# Designing a minibinder for a Streptomyces DNA-binding protein

The target is a sigma factor-like helix-turn-helix DNA-binding protein from Streptomyces, possibly one domain of it.

Target sequence: MPGNTPGEALRELKEQQRTVIRLMYYLECSVAQAAEHLGIPPGTVKSRAFYAVRALRKALEKQDVLGE

Starting binder: MTIEDIAASVEAEVSRNPELRSHGRTFRRHFRRLRRRLGLSPRQALRVGLDLFEDFARHPERYNVLPSFNTNLSGEQKRIILAAVAAARRALQ

Predicted complex (target, then binder):
């Protein structure tokens, strides 16, 4: 089986940012649930999510093939 | 084949294993939500959705957070998810 490079856009993110993406956008945790799981304040979850989304969008823009 | 068709194909391939049907539906839901909530293009949303689904299949322990979310995957189930992801990535080329 080919050794794909999974999570190319996600790989460009810091681990803390990838974790927030998993919790918030895959598992659909609330801010409170994510904060409890991570042992950090809810405000920190919110700010990490904000920066994680920005980093993800930037990574995706780099990978975009201009439309035909 | 549209991006939406590719996303549907992932769900269909995964759902051939009845124990993975909920995960297949979750993939389709995440694809649609990534578009709406993050304003991603269909292509971008599919890329992110595939990345997350692959990450789940390879590292289900990372997703053991909510008691209602089943993270128990057999080796065969992991292979089914990964094959569906690989096929979808080829279709995106």
């Amino acid at each position: 089986m080919p050794g794909n490079t999974p999570g190319e856009a996600l790989r460009e993110l810091k681990e803390q940012q990838r974790t927030v993406i998993r919790l918030m956008y895959y598992l659909e945790c609330s801010v409170a649930q994510a904060a409890e799981h991570l042992g950090i304040p809810p405000g920190t979850v919110k700010s990490r999510a904000f920066y994680a989304v920005r980093a993800l969008r930037k990574a995706l823009e780099k990978q975009d093939v201009l439309g035909e | 084949m549209t991006i939406e068709d590719i996303a549907a194909s992932v769900e269909a391939e995964v759902s051939r294993n009845p124990e993975l049907r909920s995960h297949g539906r979750t993939f389709r839901r995440h694809f649609r939500r990534l578009r709406r909530r993050l304003g991603l293009s269909p292509r971008q949303a599919l890329r992110v959705g595939l990345d997350l689904f692959e990450d789940f299949a390879r590292h289900p322990e990372r997703y053991n957070v909510l008691p209602s979310f089943n993270t128990n995957l057999s080796g065969e189930q992991k292979r089914i998810i990964l094959a569906a992801v690989a096929a979808a990535r080829r279709a995106l080329q």

All structures and outcomes here are computed predictions, not laboratory measurements.

## Mutant 1

Q: What do R37F, L40K and F69V do to the starting binder?

A: Predicted affinity is far lower, so the start remains the baseline. Phe37 rests against target Tyr25, and Lys40 adds a salt bridge to target Glu61. However, binder Leu38 loses target Tyr25 and Val53, and the smaller Val69 misses target Tyr26. The lost hydrophobic packing may outweigh the gains.

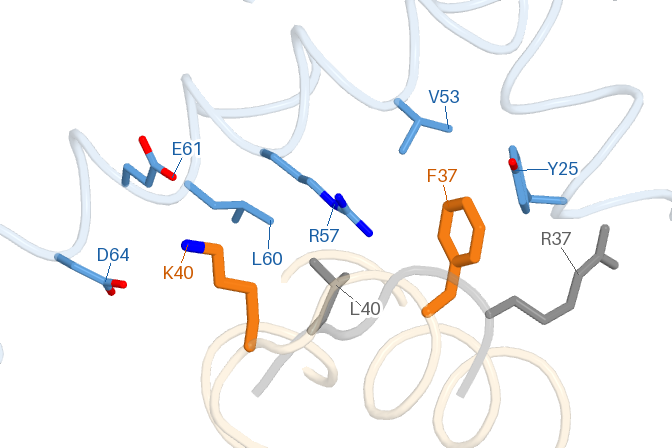
L40K and R37F, with old side chains gray, new ones orange, and target residues including Tyr25, Leu60 and Glu61 blue. In every panel, a dashed line is a polar contact in that particular model; the text follows the consensus of the predictions, so the two can differ.

## Mutant 2

Q: How do R33Q, L38I and F69I fare?

A: The mutant ranks lower. In helix 2, Gln33 gives up most of arginine's contact with target Glu28, while Ile38 keeps leucine's partners. In the loop, Ile69 retains target Leu27 but loses Tyr26. The contacts point toward positions 33 and 69 without separating them.

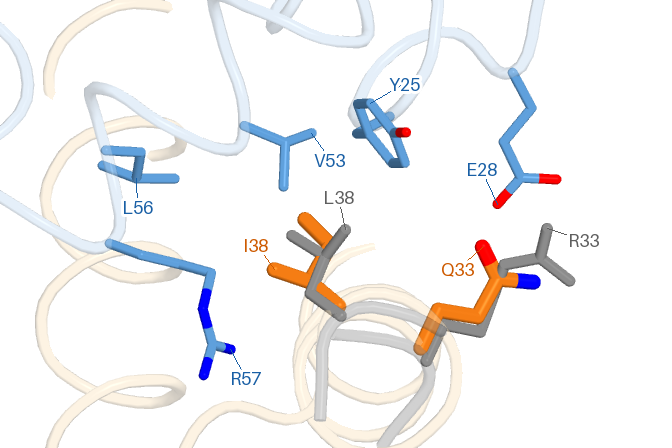
L38I and R33Q beside target Tyr25, Glu28 and Val53.

## Mutant 3

Q: What follows from R47Q, L66M and F69Y?

A: They are predicted to weaken binding. Met66 adds contact with target Gln33, and Tyr69 adds a hydrogen bond to target Tyr26. In helix 3, neutral Gln47 loses arginine's salt bridge to target Asp64 and hydrogen bond to the Gln63 backbone, plausibly a greater cost.

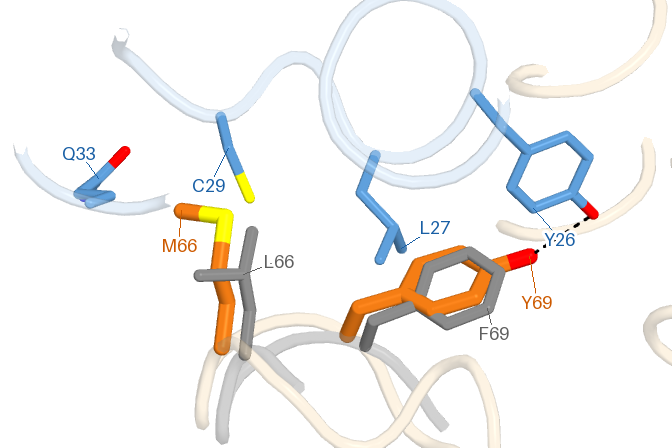
L66M and F69Y with target Tyr26, Leu27, Cys29 and Gln33.

## Mutant 4

Q: Where do R37M, V48I and F69M place the design?

A: It ranks below the baseline. Met37 makes no lasting contact, and Ile48 touches target Leu56 and Leu60 just as valine does. Met69 loses target Tyr26, suggesting that a flexible chain replaces the aromatic ring poorly.

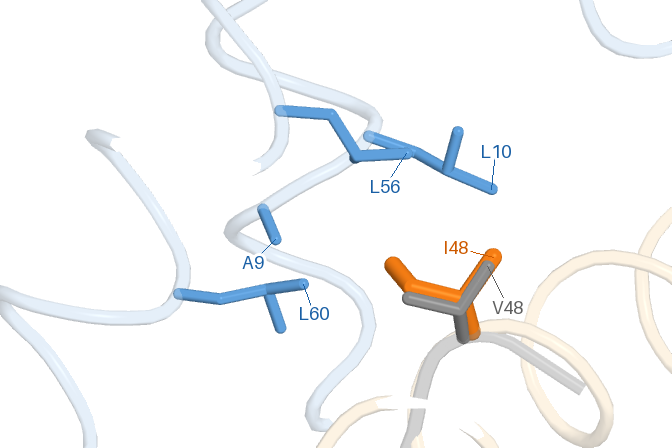
V48I among target Leu10, Leu56 and Leu60.

## Mutant 5

Q: What is the effect of L38Y and Q44M?

A: The pair is predicted to be harmful. Tyr38 keeps leucine's contacts with target Tyr25 and Val53, though its bulk may fit less well. Met44 lies against target Leu60, Glu61 and Asp64 but cannot donate glutamine's hydrogen bond to Asp64.

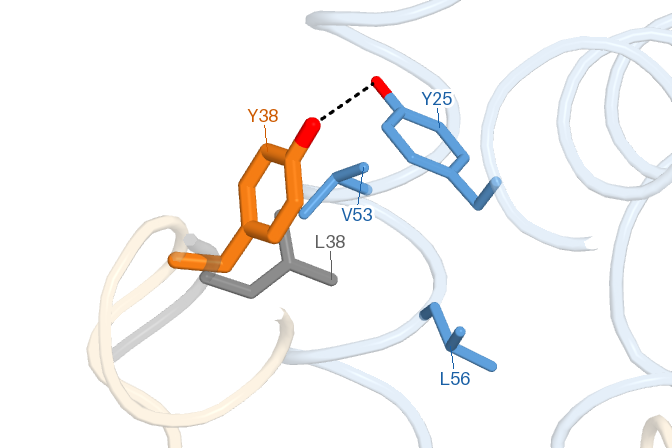
L38Y beside target Tyr25, Val53 and Leu56.

## Mutant 6

Q: How does the binder respond to E54I, V65W and R89M?

A: It ranks far lower. The large Trp65 keeps valine's loop contacts and also reaches target Thr19 and Leu38. Positions 54 and 89 have no stable target partner before or after. These contacts do not explain the drop.

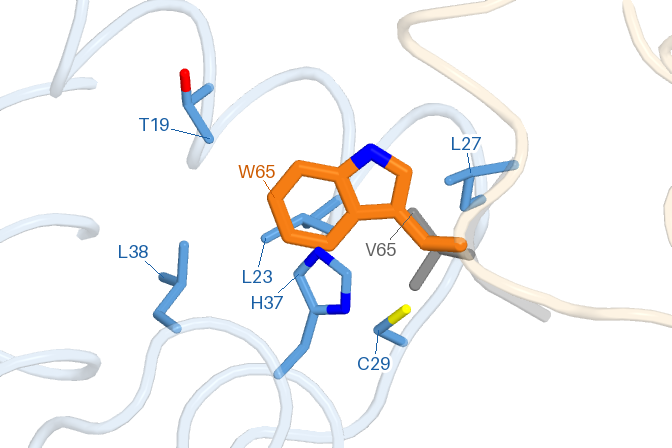
V65W with target Thr19, Leu23, Leu27, His37 and Leu38.

## Mutant 7

Q: What happens with R29K, D55E and F56A?

A: Predicted affinity is lower. Lys29 and Glu55 preserve the salt bridges to target Glu28 and Arg22, respectively. Ala56 scarcely reaches target Tyr26, which phenylalanine contacts, and binder Leu52 loses target Ile21. Thinner hydrophobic packing is a plausible cause.

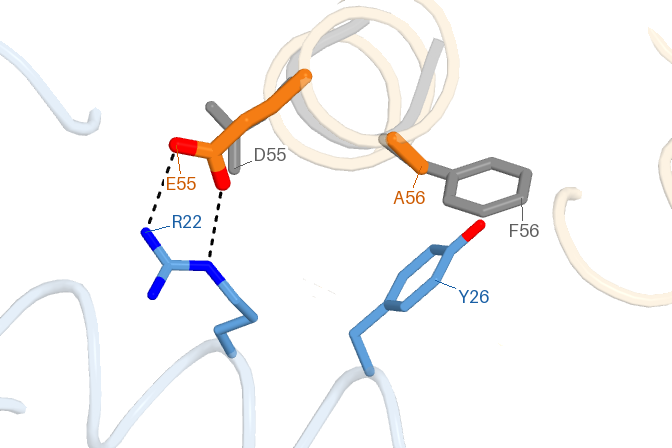
D55E and F56A near target Arg22 and Tyr26.

## Mutant 8

Q: How do D51E, F53W and V65P compare with the baseline?

A: The combination ranks lower. The longer Glu51 gains hydrogen bonds to the target backbone at Ala9, Leu10 and Arg11. Trp53 meets target Tyr26 more fully, and Pro65 keeps valine's partners. The contacts leave this result unexplained.

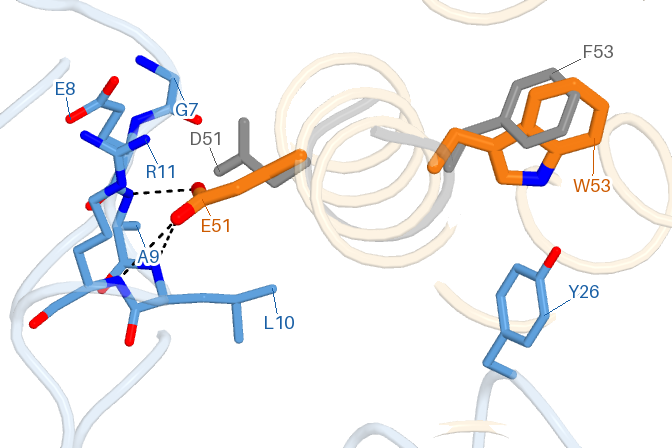
D51E and F53W with target Ala9, Leu10, Arg11 and Tyr26.

## Mutant 9

Q: What comes of M1P, L38I and L82R?

A: They are predicted to strengthen binding and form the new baseline. Pro1 and Arg82 lie outside the interface, while Ile38 adds packing against target Arg57. Binder Thr26 gains target Tyr26, and binder Asp51 bonds to the target's Gly7 backbone, although binder His30 and Phe56 lose contacts. L38I also appears in lower-ranked mutant 2, so it cannot take sole credit.

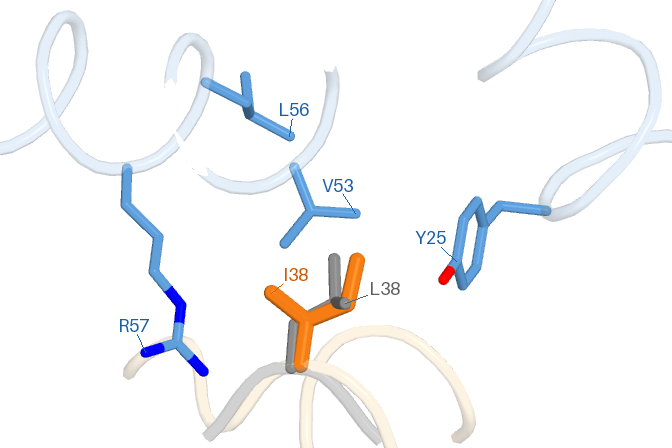
L38I among target Tyr25, Val53 and Arg57.

## Mutant 10

Q: What do R16A and G49A bring?

A: The mutant ranks higher, and both substitutions carry forward. Neither position holds a target contact, and binder His30 loses its hydrogen bond to the target's Tyr25 backbone. Alanine favors helices much more than glycine does, so a steadier helix 3 is one possible explanation.

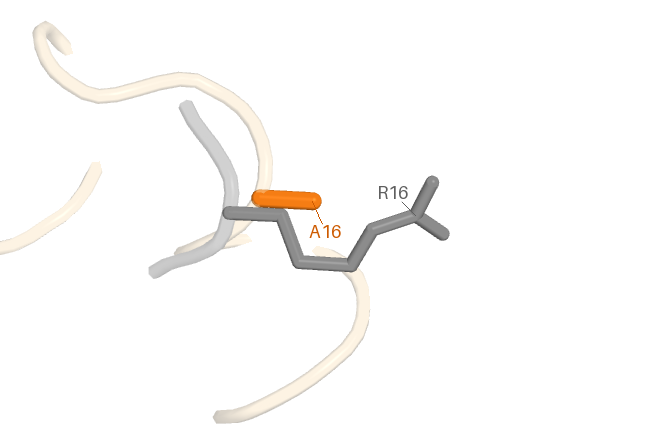
R16A, with no target residue near enough to draw.

## Mutant 11

Q: How do R33M, Y63T and F69S turn out?

A: They are predicted to be very harmful. The complex cannot be modelled reliably, so the new contacts are unknown. The substitutions remove the charge that pairs with target Glu28 and the loop rings that cover target Tyr26 and Leu27. Small polar side chains probably cannot replace that surface.

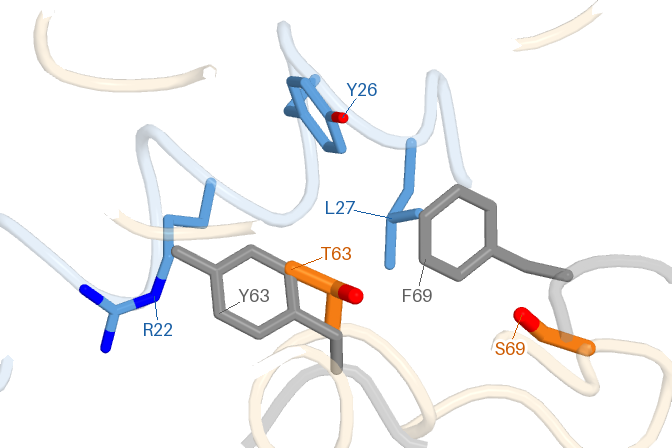
Y63T and F69S with target Arg22, Tyr26 and Leu27.

## Mutant 12

Q: What about D51Q, F56Y and R89N?

A: Predicted affinity falls sharply. Gln51 adds a hydrogen bond to the target's Leu10 backbone, and Tyr56 settles against target Tyr26. Asn89 largely releases target Pro6, while binder Thr26 and His30 lose packing against target Tyr26 and Tyr25, respectively. This mixed exchange reveals no single cause.

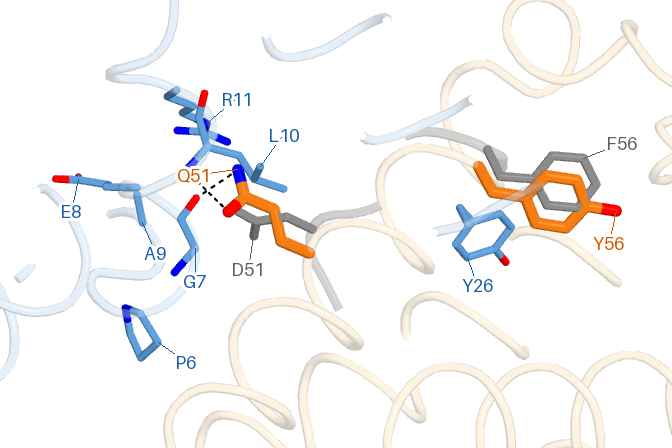
D51Q and F56Y near target Gly7, Leu10 and Tyr26.

## Mutant 13

Q: Where does a mutant with T26V, R29Q and L40T rank?

A: It ranks far below the baseline. Val26 and Thr40 still touch target Tyr26 and Leu60, respectively. Neutral Gln29 loses the salt bridge to target Glu28, and binder Arg47 loses its bridge to target Asp64, suggesting that these charge pairs matter.

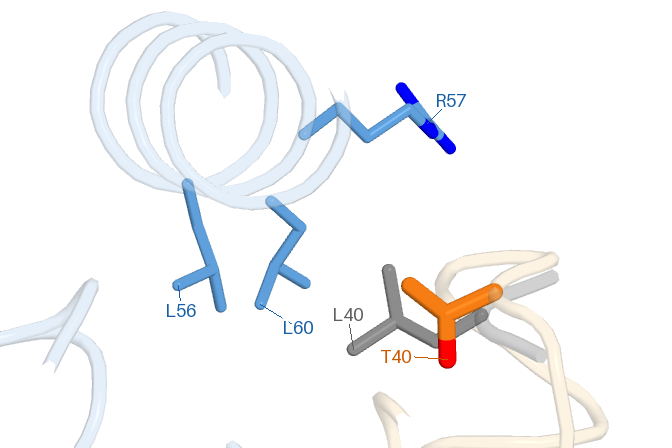
L40T beside target Leu56, Arg57 and Leu60.

## Mutant 14

Q: What do Q44N and V48W change?

A: They are predicted to weaken binding greatly. The shorter Asn44 loses the hydrogen bond to target Asp64. Trp48 leaves target Leu60 and reaches Leu10, Leu13 and Ile21, so its large ring may disturb the seating of helix 3.

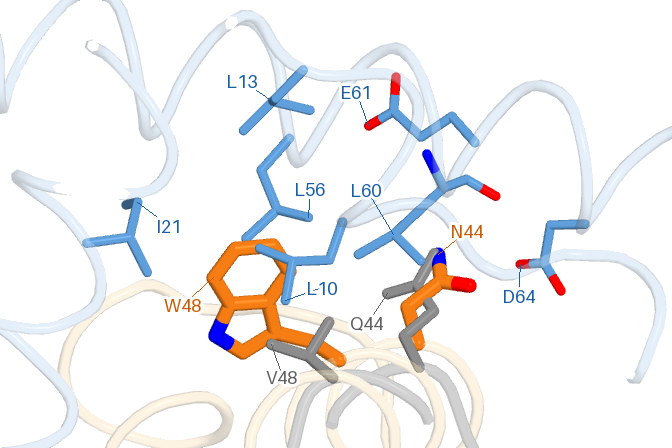
V48W and Q44N with target Leu10, Leu13, Ile21, Leu60 and Asp64.

## Mutant 15

Q: How does pairing R47L with D55Y work out?

A: Predicted affinity is much lower. Leu47 forfeits the salt bridge to target Asp64. Tyr55 replaces the bridge to target Arg22 with a hydrogen bond and packing, which may not compensate for the lost electrostatic attraction.

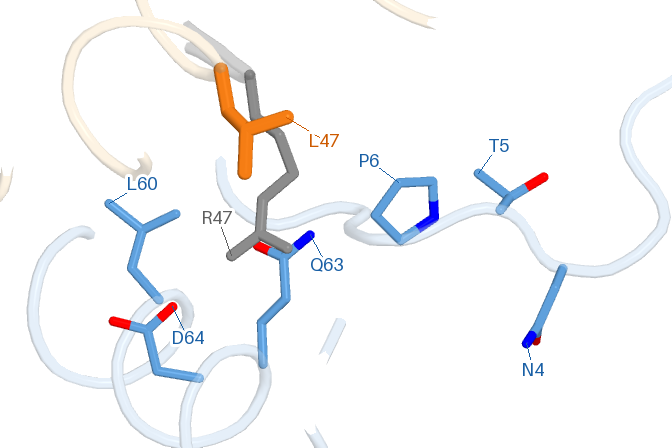
R47L near target Pro6, Gln63 and Asp64.

## Mutant 16

Q: What results from E13A, H30A and T71P?

A: The set is predicted to be helpful and becomes the baseline. Ala13 and Pro71 sit off the interface. Ala30 keeps target Tyr26 but gives up Tyr25, which binder Leu34 now touches, and binder Leu52 regains target Ile21. A smaller residue at position 30 may let neighboring side chains settle closer.

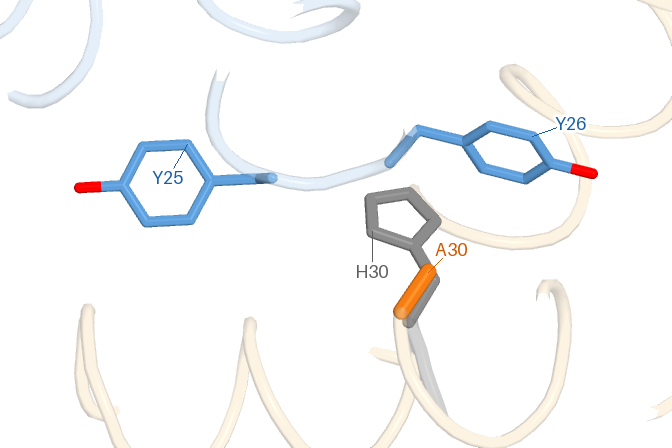
H30A beside target Tyr25 and Tyr26.

## Mutant 17

Q: How do F27Y, Q44L and L52K affect the design?

A: It ranks far lower. Tyr27 makes fuller contact with target Tyr26, but Leu44 cannot hydrogen-bond to target Asp64. Lys52 loses leucine's contacts with target Leu10, Ile21 and Arg22. A positive charge probably suits this hydrophobic patch beside an arginine poorly.

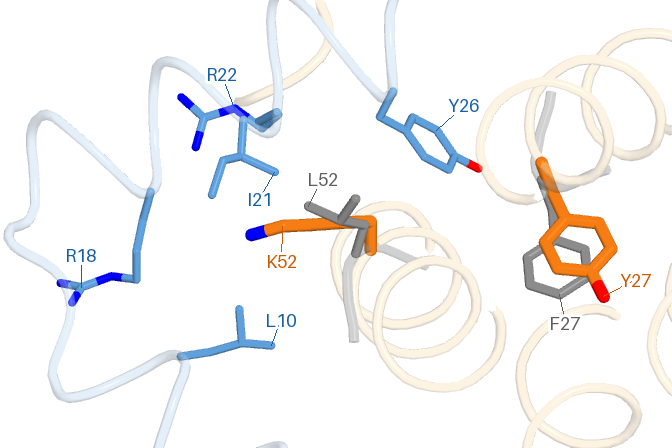
L52K and F27Y with target Leu10, Ile21, Arg22 and Tyr26.

## Mutant 18

Q: What is the outcome of F53Y and Y63Q?

A: A large loss of affinity is predicted. Tyr53 leans more closely on target Tyr26, but Gln63 loses tyrosine's hold on target Arg22, Tyr26 and Leu27. Removing that broad ring from the loop is the likelier cause.

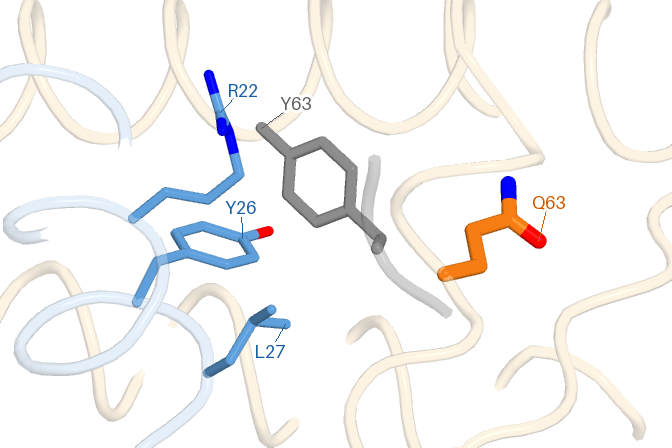
Y63Q with target Arg22, Tyr26 and Leu27.

## Mutant 19

Q: How do F53I and F69I perform together?

A: The mutant ranks lower, leaving the baseline unchanged. Ile53 gains packing against target Tyr26, while Ile69 loses it and keeps only target Leu27. As in mutant 18, binder Leu34 and Leu66 also lose contacts, so altering position 53 may contribute.

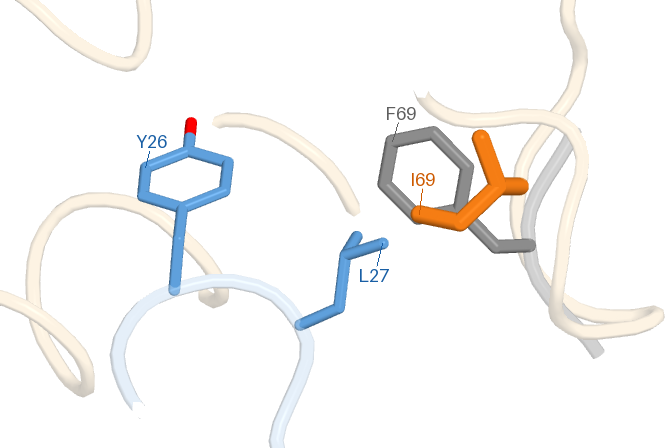
F69I beside target Tyr26 and Leu27.

## What the target wants from a binder

The best design is mutant 16, which ranks far higher than the start and has a confidently predicted interface. It carries M1P, L38I and L82R, then R16A and G49A, then E13A, H30A and T71P.

Final binder: PTIEDIAASVEAAVSANPELRSHGRTFRRAFRRLRRRIGLSPRQALRVALDLFEDFARHPERYNVLPSFNPNLSGEQKRIIRAAVAAARRALQ

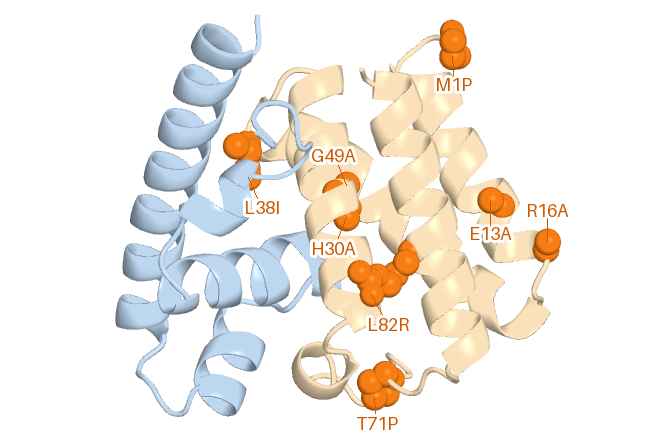
The final complex, with the target pale blue, the binder pale orange, and side chains that differ from the start as orange spheres.

Every mutant combines substitutions, so preferences at single positions are inferences. The predictions favor aromatic rings in the binder's loop, Tyr63 and Phe69, over target Tyr26 and Leu27. In the helices they favor modest aliphatic side chains: Ile38 against target Tyr25 and Val53, Val48 against target Leu56 and Leu60, and Leu52 against target Leu10 and Ile21. Alanine suffices at binder position 30.

Around this hydrophobic center, they favor matched polar partners: binder Arg29 with target Glu28, binder Asp55 with target Arg22, and binder Gln44 and Arg47 with target Asp64.

The predictions disfavor neutralizing those salt bridges, removing the loop's rings, placing lysine at position 52, or putting bulky aromatics at positions 38, 48 and 65. Extra contacts alone are a poor guide. Every higher-ranking mutant also includes substitutions off the interface, which suggests that the binder's own fold deserves attention too.